# Building a minibinder against a helical face of an OmpA family protein

## The chemical problem

The site is a helical surface with two characters. Its middle is greasy, lined with methionine, leucine and alanine, and it rewards side chains that can bury themselves. Around that strip sit arginine, lysine, aspartate and glutamine, which ask for matching charge or polarity. To one side lies a small patch of phenylalanine, asparagine and glycine, where a nonpolar ring sits beside polar groups. A binder has to cover the greasy strip without leaving charges unpaired at its rim.

The target is an OmpA family protein from *Bermanella marisrubri*, and the chain used may be a single domain of it. The binder is a minibinder of 73 residues. Nothing on this page was tested at the bench: the structures are computed, and every effect on binding is a model's prediction. Whether any of these designs really binds is unknown.

Target sequence: MSQKEVVSEEFPHAGTSMQEGQSLLAANDDESPKQTFLSAVQFDFDSSELTGKARMKLLAKMADLQKQGVSSVSVFGFTDNVGAEAYNKNLAKDRASTVARFLANGGVQINEVVGKPLCCYLVDNESDQNRHVNRRAEIHLGN

Starting design: PIDLDDFDGDELFSLDENEQFEILVEWAESYEDMSDEQRRKLRKYLKQIEKSFRWRTGRIMIRMLMEVLEEQA

Predicted complex (target, then binder):
Amino acid sequence: MSQKEVVSEEFPHAGTSMQEGQSLLAANDDESPKQTFLSAVQFDFDSSELTGKARMKLLAKMADLQKQGVSSVSVFGFTDNVGAEAYNKNLAKDRASTVARFLANGGVQINEVVGKPLCCYLVDNESDQNRHVNRRAEIHLGN
Amino acid sequence: PIDLDDFDGDELFSLDENEQFEILVEWAESYEDMSDEQRRKLRKYLKQIEKSFRWRTGRIMIRMLMEVLEEQA
Repeated sequence: MSQKEVVSEEFPHAGTSMQEGQSLLAANDDESPKQTFLSAVQFDFDSSELTGKARMKLLAKMADLQKQGVSSVSVFGFTDNVGAEAYNKNLAKDRASTVARFLANGGVQINEVVGKPLCCYLVDNESDQNRHVNRRAEIHLGN
Repeated sequence: PIDLDDFDGDELFSLDENEQFEILVEWAESYEDMSDEQRRKLRKYLKQIEKSFRWRTGRIMIRMLMEVLEEQA
């Protein structure tokens, strides 16, 4: 009953969770790709609501962005591997939307809001703790 | 980088508003590790800054921060 998640079938090496060549490794090392990741927050299972810790982390990041003169960001929502694809599509988008609205209320301009369900896992989904890491929204530089 | 226990309110308010907000956020990131006295002191400064801050976006963020901290208390 495994969810089909990822792209490549076998990871050539167990040390990296290279099931999709995580965004950190695939594109950003030697070239001049955009180094766009700014921050992330996690969500409880089956939730797109911001916890108090998540809101505090976002506030800290917003202050940092204002100091750096960042004008816009994009927000990407993710899920763990549990549940049907159609359901996770909505959940991922809702997570991204919730974070984007919080940032916009604090004066941050929003470029894109995208849900990316059932992919791009930071860690394997073998434990509840690991699935918590994957249940997240990421904030990236918008330009 | 000044400890909340060592920081005088007068000293905080003499800094420019960017520095004030940065310090407040840094303290708030440790809120769950704070003593009750530290939490009261932080909330006192947030209320004072919300009333005096000229930076409009900063005032909004301070209000949002106070709401988060109230829910955690």

In the modelled starting complex, two binder helices did most of the work. From helix 2, Phe21 lay against the target's Ala63, Glu22 paired with Lys67, Val25 touched Ala60 and Ala28 touched Met56. From helix 4, Met61 covered the target's Met62, while Met64 reached Phe102, Asn105 and Gly106. Further along the same helix, Leu65, Val68 and Leu69 gathered around Met56, and Glu71 formed a salt bridge with Arg55. Trp55, in a loop, rested on Gln66.

Each candidate below was made from the working design, meaning the best one so far, and compared with it.

## L69I

This replacement exchanged leucine for isoleucine at position 69 of helix 4, and it is predicted to be harmless, with no clear change either way. The working design stayed as it was. Leu69 had rested on the target's Met56. The model gave no reliable placement for Ile69, so its new contacts cannot be read. The likely reason for the small effect is that the two side chains are equally greasy and nearly equal in size.

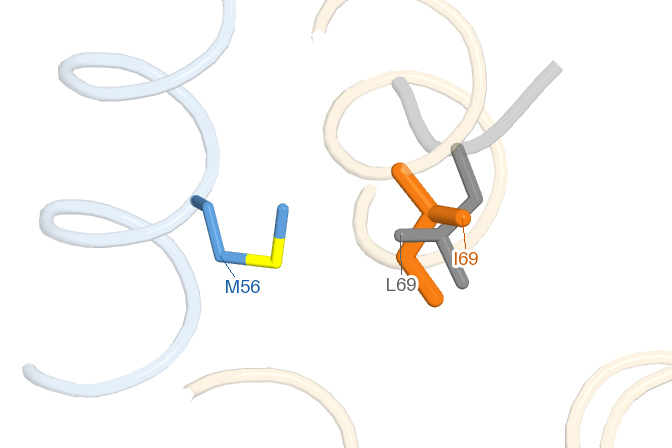
L69I on helix 4 of the binder, with the old side chain in gray, the new one in orange and the target's Met56 in blue. In every panel, a dashed line is a polar contact in that particular model; a bond that most other predictions lack is treated as absent in the text.

## F21Y

Here Phe21, on helix 2, became tyrosine. The predicted effect is negative, and the candidate was set aside. The phenylalanine had packed against the target's Ala63, but the tyrosine version had no dependable pose to compare with it. Tyrosine keeps the ring and adds a polar hydroxyl, which may be a poor match for a contact built on a small nonpolar residue.

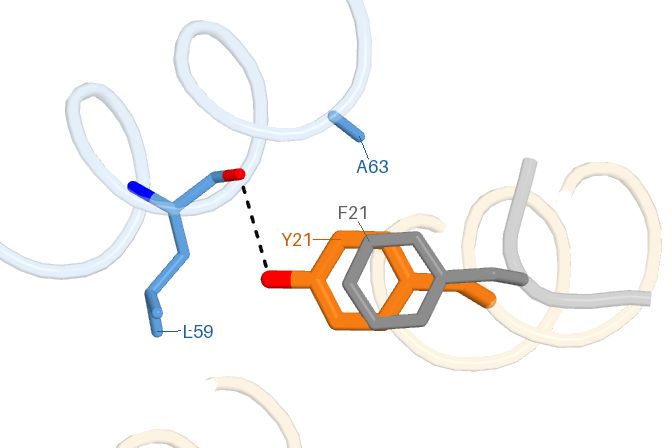
F21Y on helix 2 of the binder, near the target's Leu59 and Ala63.

## M64F

Met64, on helix 4, was replaced by phenylalanine, and the change is predicted to be harmful. The working design was kept. Methionine had been touching the target's Phe102, Asn105 and Gly106 together. Where Phe64 would sit is uncertain in the model. An aromatic ring is stiffer than methionine's flexible chain, so it may adapt less well to that mixed group of neighbors.

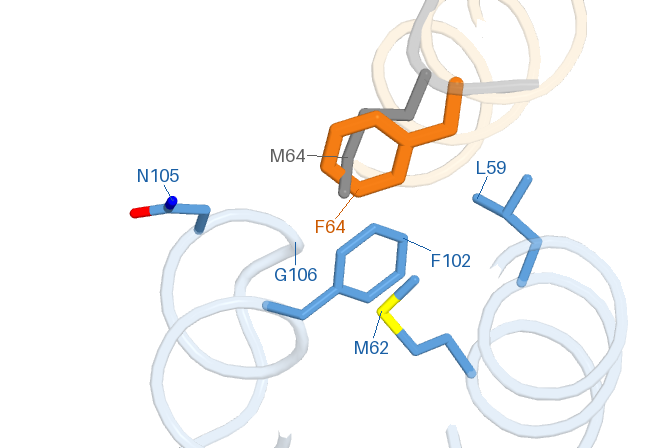
M64F on helix 4 of the binder, facing the target's Leu59, Met62, Phe102, Asn105 and Gly106.

## L69Y

Position 69 was revisited with tyrosine in place of leucine. This time the predicted effect is negative, and the original Leu69 remained. The contact at stake was again the one with the target's Met56, and again the new side chain could not be placed with confidence. Tyrosine is both larger and more polar than leucine, and either property could disturb a greasy contact of this size.

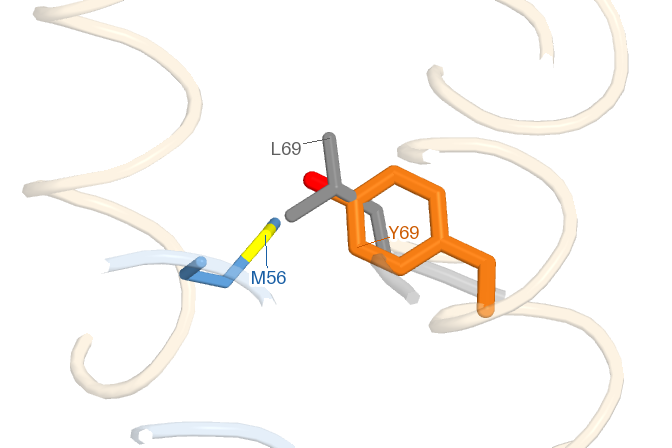
L69Y on helix 4 of the binder, next to the target's Met56.

## I60R

In this candidate Ile60, near the start of helix 4, became arginine. The replacement is predicted to be helpful, and it was carried forward into the working design. The isoleucine had only grazed the target's Asn105 and Gly106. Arg60 instead packed on Asn105 and hydrogen-bonded to both its side chain and its backbone. Elsewhere, the binder's Phe21 gained a contact with the target's Leu59. A long polar side chain probably suits this spot because it can bond with asparagine, which isoleucine cannot do.

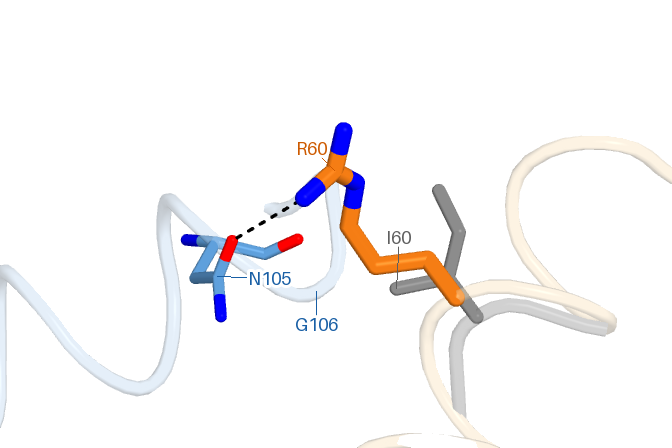
I60R on helix 4 of the binder, beside the target's Asn105 and Gly106.

## E22D + A28I + Y45N

Three replacements came together: Glu22 to aspartate and Ala28 to isoleucine, both on helix 2, and Tyr45 to asparagine on helix 3. Their joint predicted effect is positive, and all three entered the working design.

Glu22 had paired with the target's Lys67 while lying close to the like-charged Asp64. Asp22 kept the salt bridge, and the close approach to Asp64 was no longer seen. Ala28 had touched only the target's Met56, whereas Ile28 also covered Leu59 and Ala60. Position 45 had no steady contact with the target before or after.

Around them, the binder's Phe21 gave up Leu59 but gained Gln66 and Lys67, and Tyr31 picked up Met56. Glu29 and Trp55 lost their contacts with Met56 and Gln66. The larger greasy surface of Ile28 is a plausible contributor, but the three changes were never separated, so none can be credited alone.

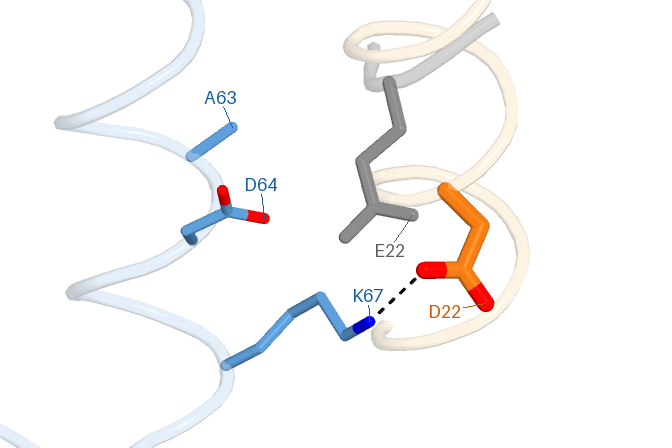
E22D on helix 2 of the binder, near the target's Ala63, Asp64 and Lys67.

## V68T

Val68, on helix 4, was replaced by threonine. The change is predicted to be helpful, and Thr68 joined the working design. The contacts do not explain this result. Valine had packed on the target's Arg55, Met56, Leu59 and Phe102, while threonine kept only Arg55 and Met56. Threonine is about the same size as valine but carries a hydroxyl, so a little polarity may be welcome beside Arg55, though no new hydrogen bond was seen.

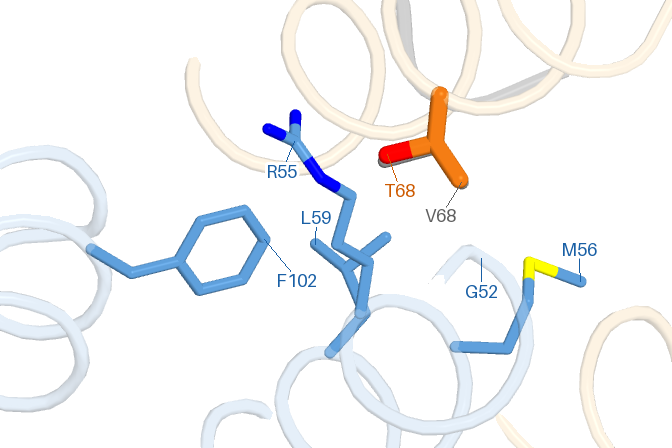
V68T on helix 4 of the binder, facing the target's Gly52, Arg55, Met56, Leu59 and Phe102.

## M61H

Met61, on helix 4, became histidine, and the predicted effect is strongly negative. The methionine stayed. It had covered the target's Met62, Ala63 and Gln66, and His61 held on to the first two but lost Gln66. Nearby, the binder's Asp22 no longer packed on Lys67 and Thr57 left Gln66, while Arg60 gained a contact with Gly107. Histidine is more polar than methionine, which probably makes it a weaker partner for Met62 and Ala63.

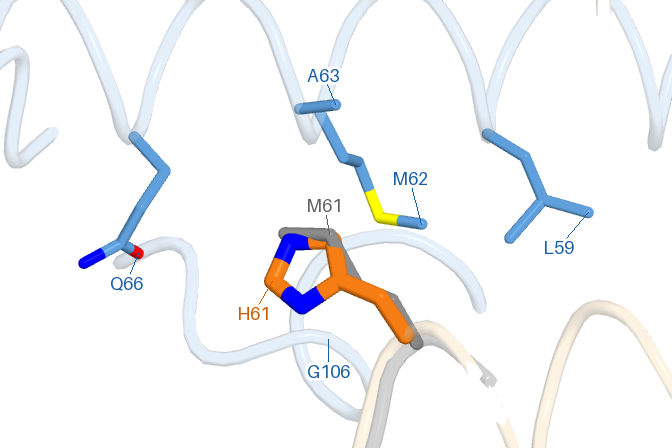
M61H on helix 4 of the binder, with the target's Leu59, Met62, Ala63, Gln66 and Gly106.

## Q72M

Near the end of helix 4, Gln72 gave way to methionine. This is predicted to be helpful, and the working design took it on. The glutamine had made only passing contact with the target's Gly52, Lys53 and Met56, whereas Met72 packed firmly on Gly52 and Met56. A long, flexible, nonpolar chain is a natural companion for another methionine, which likely accounts for the gain.

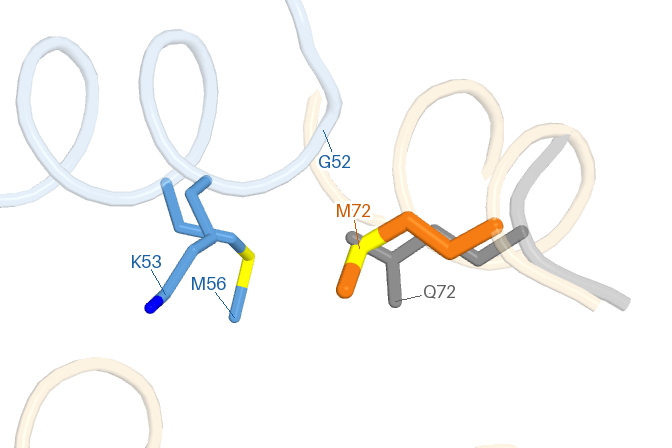
Q72M on helix 4 of the binder, near the target's Gly52, Lys53 and Met56.

## R60K

Arg60, brought in earlier, was exchanged for lysine. The swap is predicted to be harmless, roughly level with the working design, which was left unchanged. In that design Arg60 hydrogen-bonded to the backbone of the target's Asn105. Lys60 bonded with the asparagine's side chain instead and also packed on it. Both residues are long and positively charged, and that shared character may be what counts here.

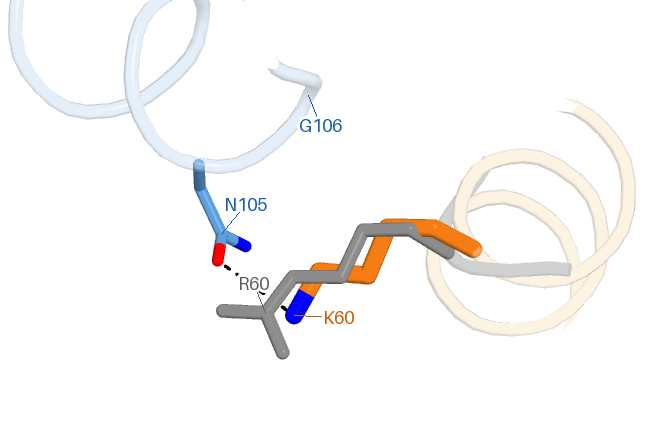
R60K on helix 4 of the binder, beside the target's Asn105 and Gly106.

## F21M + L69I + E71Q

This candidate combined Phe21 to methionine on helix 2 with Leu69 to isoleucine and Glu71 to glutamine on helix 4. Together they are predicted to be harmful, and none was kept.

Met21 still touched the target's Ala63 and Lys67 but lost Gln66. Ile69 only skimmed Met56, which Leu69 had packed against. Gln71 gave up the salt bridge with Arg55, though it packed on that residue and hydrogen-bonded to it and to the backbone of Leu50. The binder's Met61 also traded Gln66 for Leu59. Losing a charge pair is a possible cause, but the drop cannot be assigned to one change. L69I alone had looked neutral in the starting design.

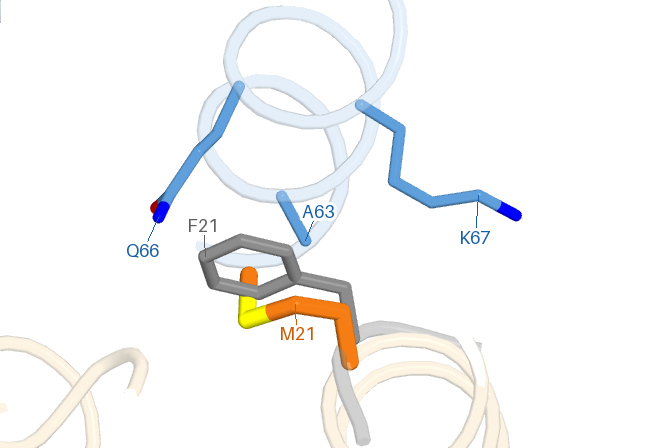
F21M on helix 2 of the binder, near the target's Ala63, Gln66 and Lys67.

## L24Y + M64Q + L69A

Leu24 on helix 2 became tyrosine, while on helix 4 Met64 became glutamine and Leu69 became alanine. The combined predicted effect is strongly negative, so the working design stood. Leu24 had only brushed the target's Ala63. Met64 was a much broader contact, spanning Leu59, Met62, Phe102, Asn105 and Gly106, and Leu69 lay on Met56. No trustworthy pose came back for the new side chains. Two greasy contacts were made polar or shortened at once, which may explain the size of the loss, but the shares are unknown.

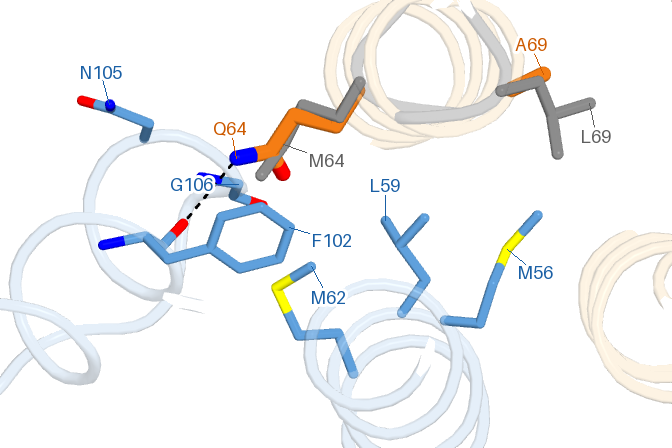
M64Q and L69A on helix 4 of the binder, with the target's Met56, Leu59, Met62, Phe102, Asn105 and Gly106.

## V25G

Val25, on helix 2, was cut back to glycine. The predicted effect is close to nil, and the valine was retained. By this stage Val25 made only glancing contact with the target's Ala60, Ala63 and Asp64, and Gly25 still grazed Ala63. The binder's Met64 lost its contact with Met62. With so little resting on the valine, there was probably little to lose, although glycine often loosens a helix.

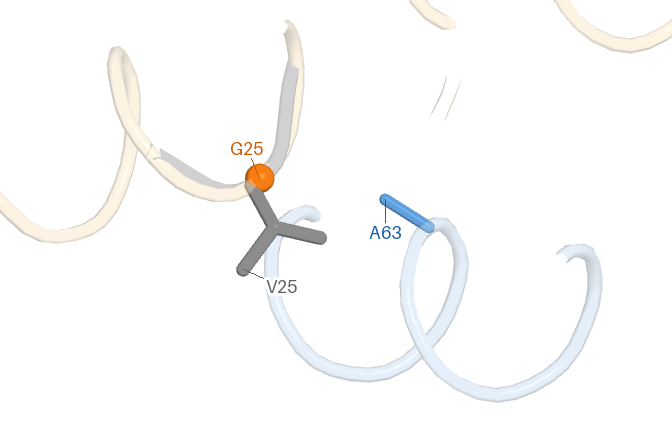
V25G on helix 2 of the binder, near the target's Ala63.

## E29L + R60E + M72E

Glu29 on helix 2 became leucine, and on helix 4 both Arg60 and Met72 became glutamate. As a set they are predicted to be very harmful, and the working design was unchanged. Glu29 had sat near the like-charged Asp64 of the target, Arg60 had bonded to the backbone of Asn105, and Met72 had packed on Gly52 and Met56. The new arrangement could not be modelled with confidence. Placing a charge where Met72 met a greasy surface is one likely fault, but the trial does not isolate it. Nor does it show what E29L would do alone.

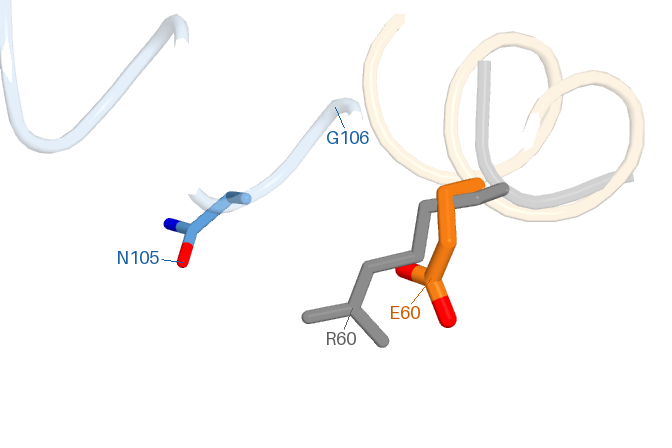
R60E on helix 4 of the binder, beside the target's Asn105 and Gly106.

## R60G + T68Y + E71Y

Three positions on helix 4 changed: Arg60 to glycine, Thr68 to tyrosine and Glu71 to tyrosine. The predicted effect is heavily negative, and all three were dropped. The working design had a hydrogen bond from Arg60 to the backbone of the target's Asn105, packing of Thr68 on Arg55 and Met56, and a salt bridge from Glu71 to Arg55. The replacements had no reliable pose. Glycine and tyrosine cannot supply the charges they displaced, which may be part of the cost, but the three effects remain tangled.

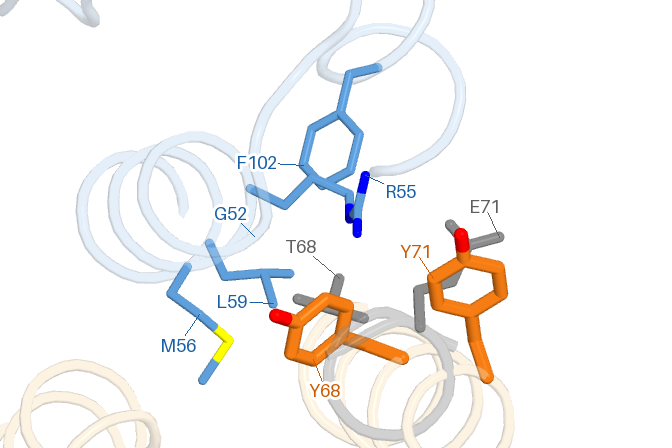
T68Y and E71Y on helix 4 of the binder, near the target's Gly52, Arg55, Met56, Leu59 and Phe102.

## M61H with Met72 in place

Histidine returned at position 61, now in a working design that carried Met72. It is predicted to be very harmful here too, and Met61 was kept. His61 held the target's Met62 and gained a hydrogen bond to the backbone of Gly106, but it lost Ala63 and Gln66. The binder's Thr57 also came away from Gln66. The new polar bond apparently did not make up for the lost methionine packing.

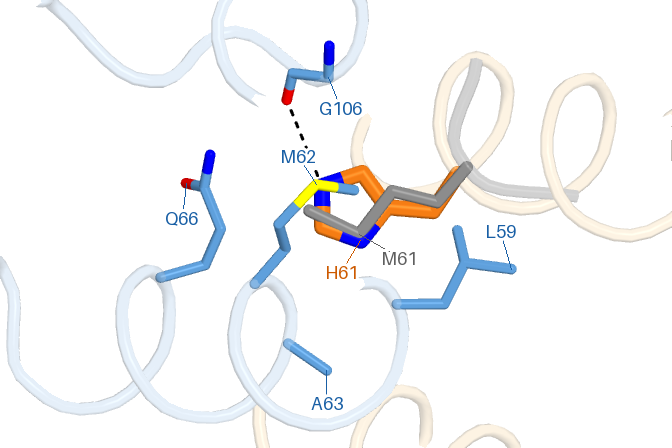
M61H on helix 4 of the binder, in the design carrying Met72, with the target's Leu59, Met62, Ala63, Gln66 and Gly106.

## N18E + M61L + M72N

Asn18 on helix 2 became glutamate, and on helix 4 Met61 became leucine and Met72 became asparagine. The joint predicted effect is strongly negative, and the working design held. Glu18 did gain packing on the target's Lys67, which Asn18 had barely met. Leu61 kept Met62 and Ala63 but not Gln66, and Asn72 retained only a faint touch on Gly52, with Met56 lost. Shorter side chains at 61 and 72 may both have cost contact, but which mattered more is unresolved.

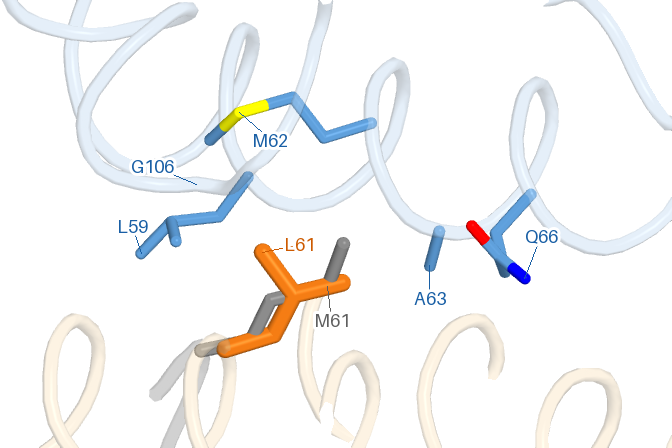
M61L on helix 4 of the binder, with the target's Leu59, Met62, Ala63, Gln66 and Gly106.

## T68F

Thr68 was replaced by phenylalanine, with nothing else altered. This is predicted to be very harmful, and threonine stayed. It had packed on the target's Arg55 and Met56, while Phe68 could not be placed reliably. The bulk of an aromatic ring is the likeliest problem, since the much smaller valine and threonine had both given readable poses at this position.

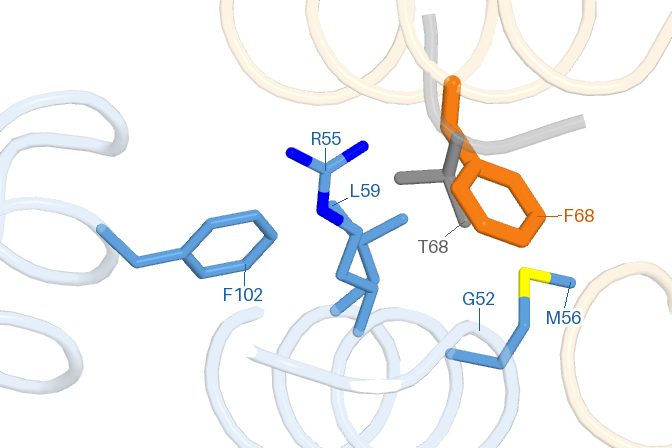
T68F on helix 4 of the binder, facing the target's Gly52, Arg55, Met56, Leu59 and Phe102.

## L69E

Leu69 became glutamate, again as a single change. The predicted effect is strongly negative, and the leucine was retained. Its partner was the target's Met56, and no dependable pose was found for Glu69. Setting a negative charge against a nonpolar methionine is a plausible reason for the loss.

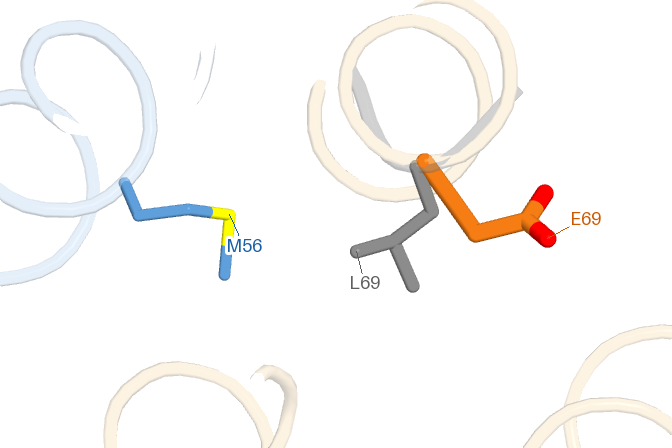
L69E on helix 4 of the binder, next to the target's Met56.

## The final design

The best design overall was the one reached with Q72M. It carries E22D, A28I, Y45N, I60R, V68T and Q72M, and it is predicted to be far better than the starting design, with a confidently modelled interface.

Final design: PIDLDDFDGDELFSLDENEQFDILVEWIESYEDMSDEQRRKLRKNLKQIEKSFRWRTGRRMIRMLMETLEEMA

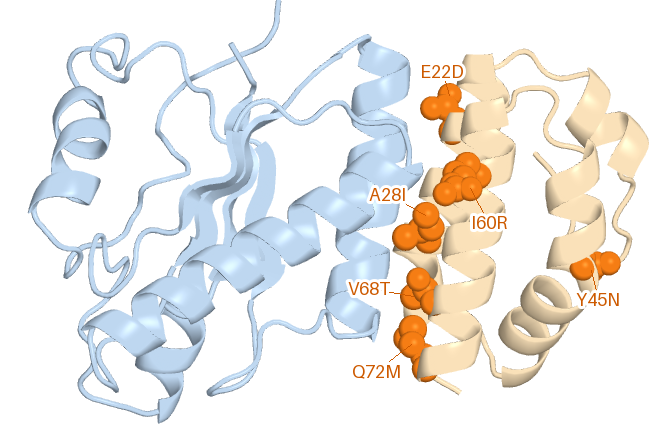
The whole final complex, with the target in pale blue, the binder in pale orange and the side chains that differ from the start as orange spheres.

## What this target wants from a binder

The predictions favor a greasy core on helix 4. Position 61 wants methionine over the target's Met62, Ala63 and Gln66, and histidine there was very costly in both trials. Position 64 also favors methionine, since phenylalanine was worse. Position 69 calls for a nonpolar side chain of leucine's size against Met56: isoleucine alone was neutral, tyrosine harmful and glutamate much worse. Position 72 gained from methionine on Gly52 and Met56. Leu65, which was never varied, packs on Met56 and Leu59.

Helix 2 adds to that core. Phe21 is preferred to tyrosine, and isoleucine at 28 came in with a helpful set, though its own share is unknown. Position 25 appears to matter little.

At the rim, position 60 favors a long, positively charged side chain that can hydrogen-bond with Asn105, and arginine and lysine were about equal. Position 68 favors small threonine, while phenylalanine was very harmful. An acid at 22 pairs with Lys67 and one at 71 with Arg55, although changes at 71 were tried only in combination. Glu29 still lies near the like-charged Asp64, an open question because its replacement was never tested alone.

The changes to avoid, by these predictions, are charge or extra polarity against Met56 and Met62, and aromatic bulk at 64, 68 or 69.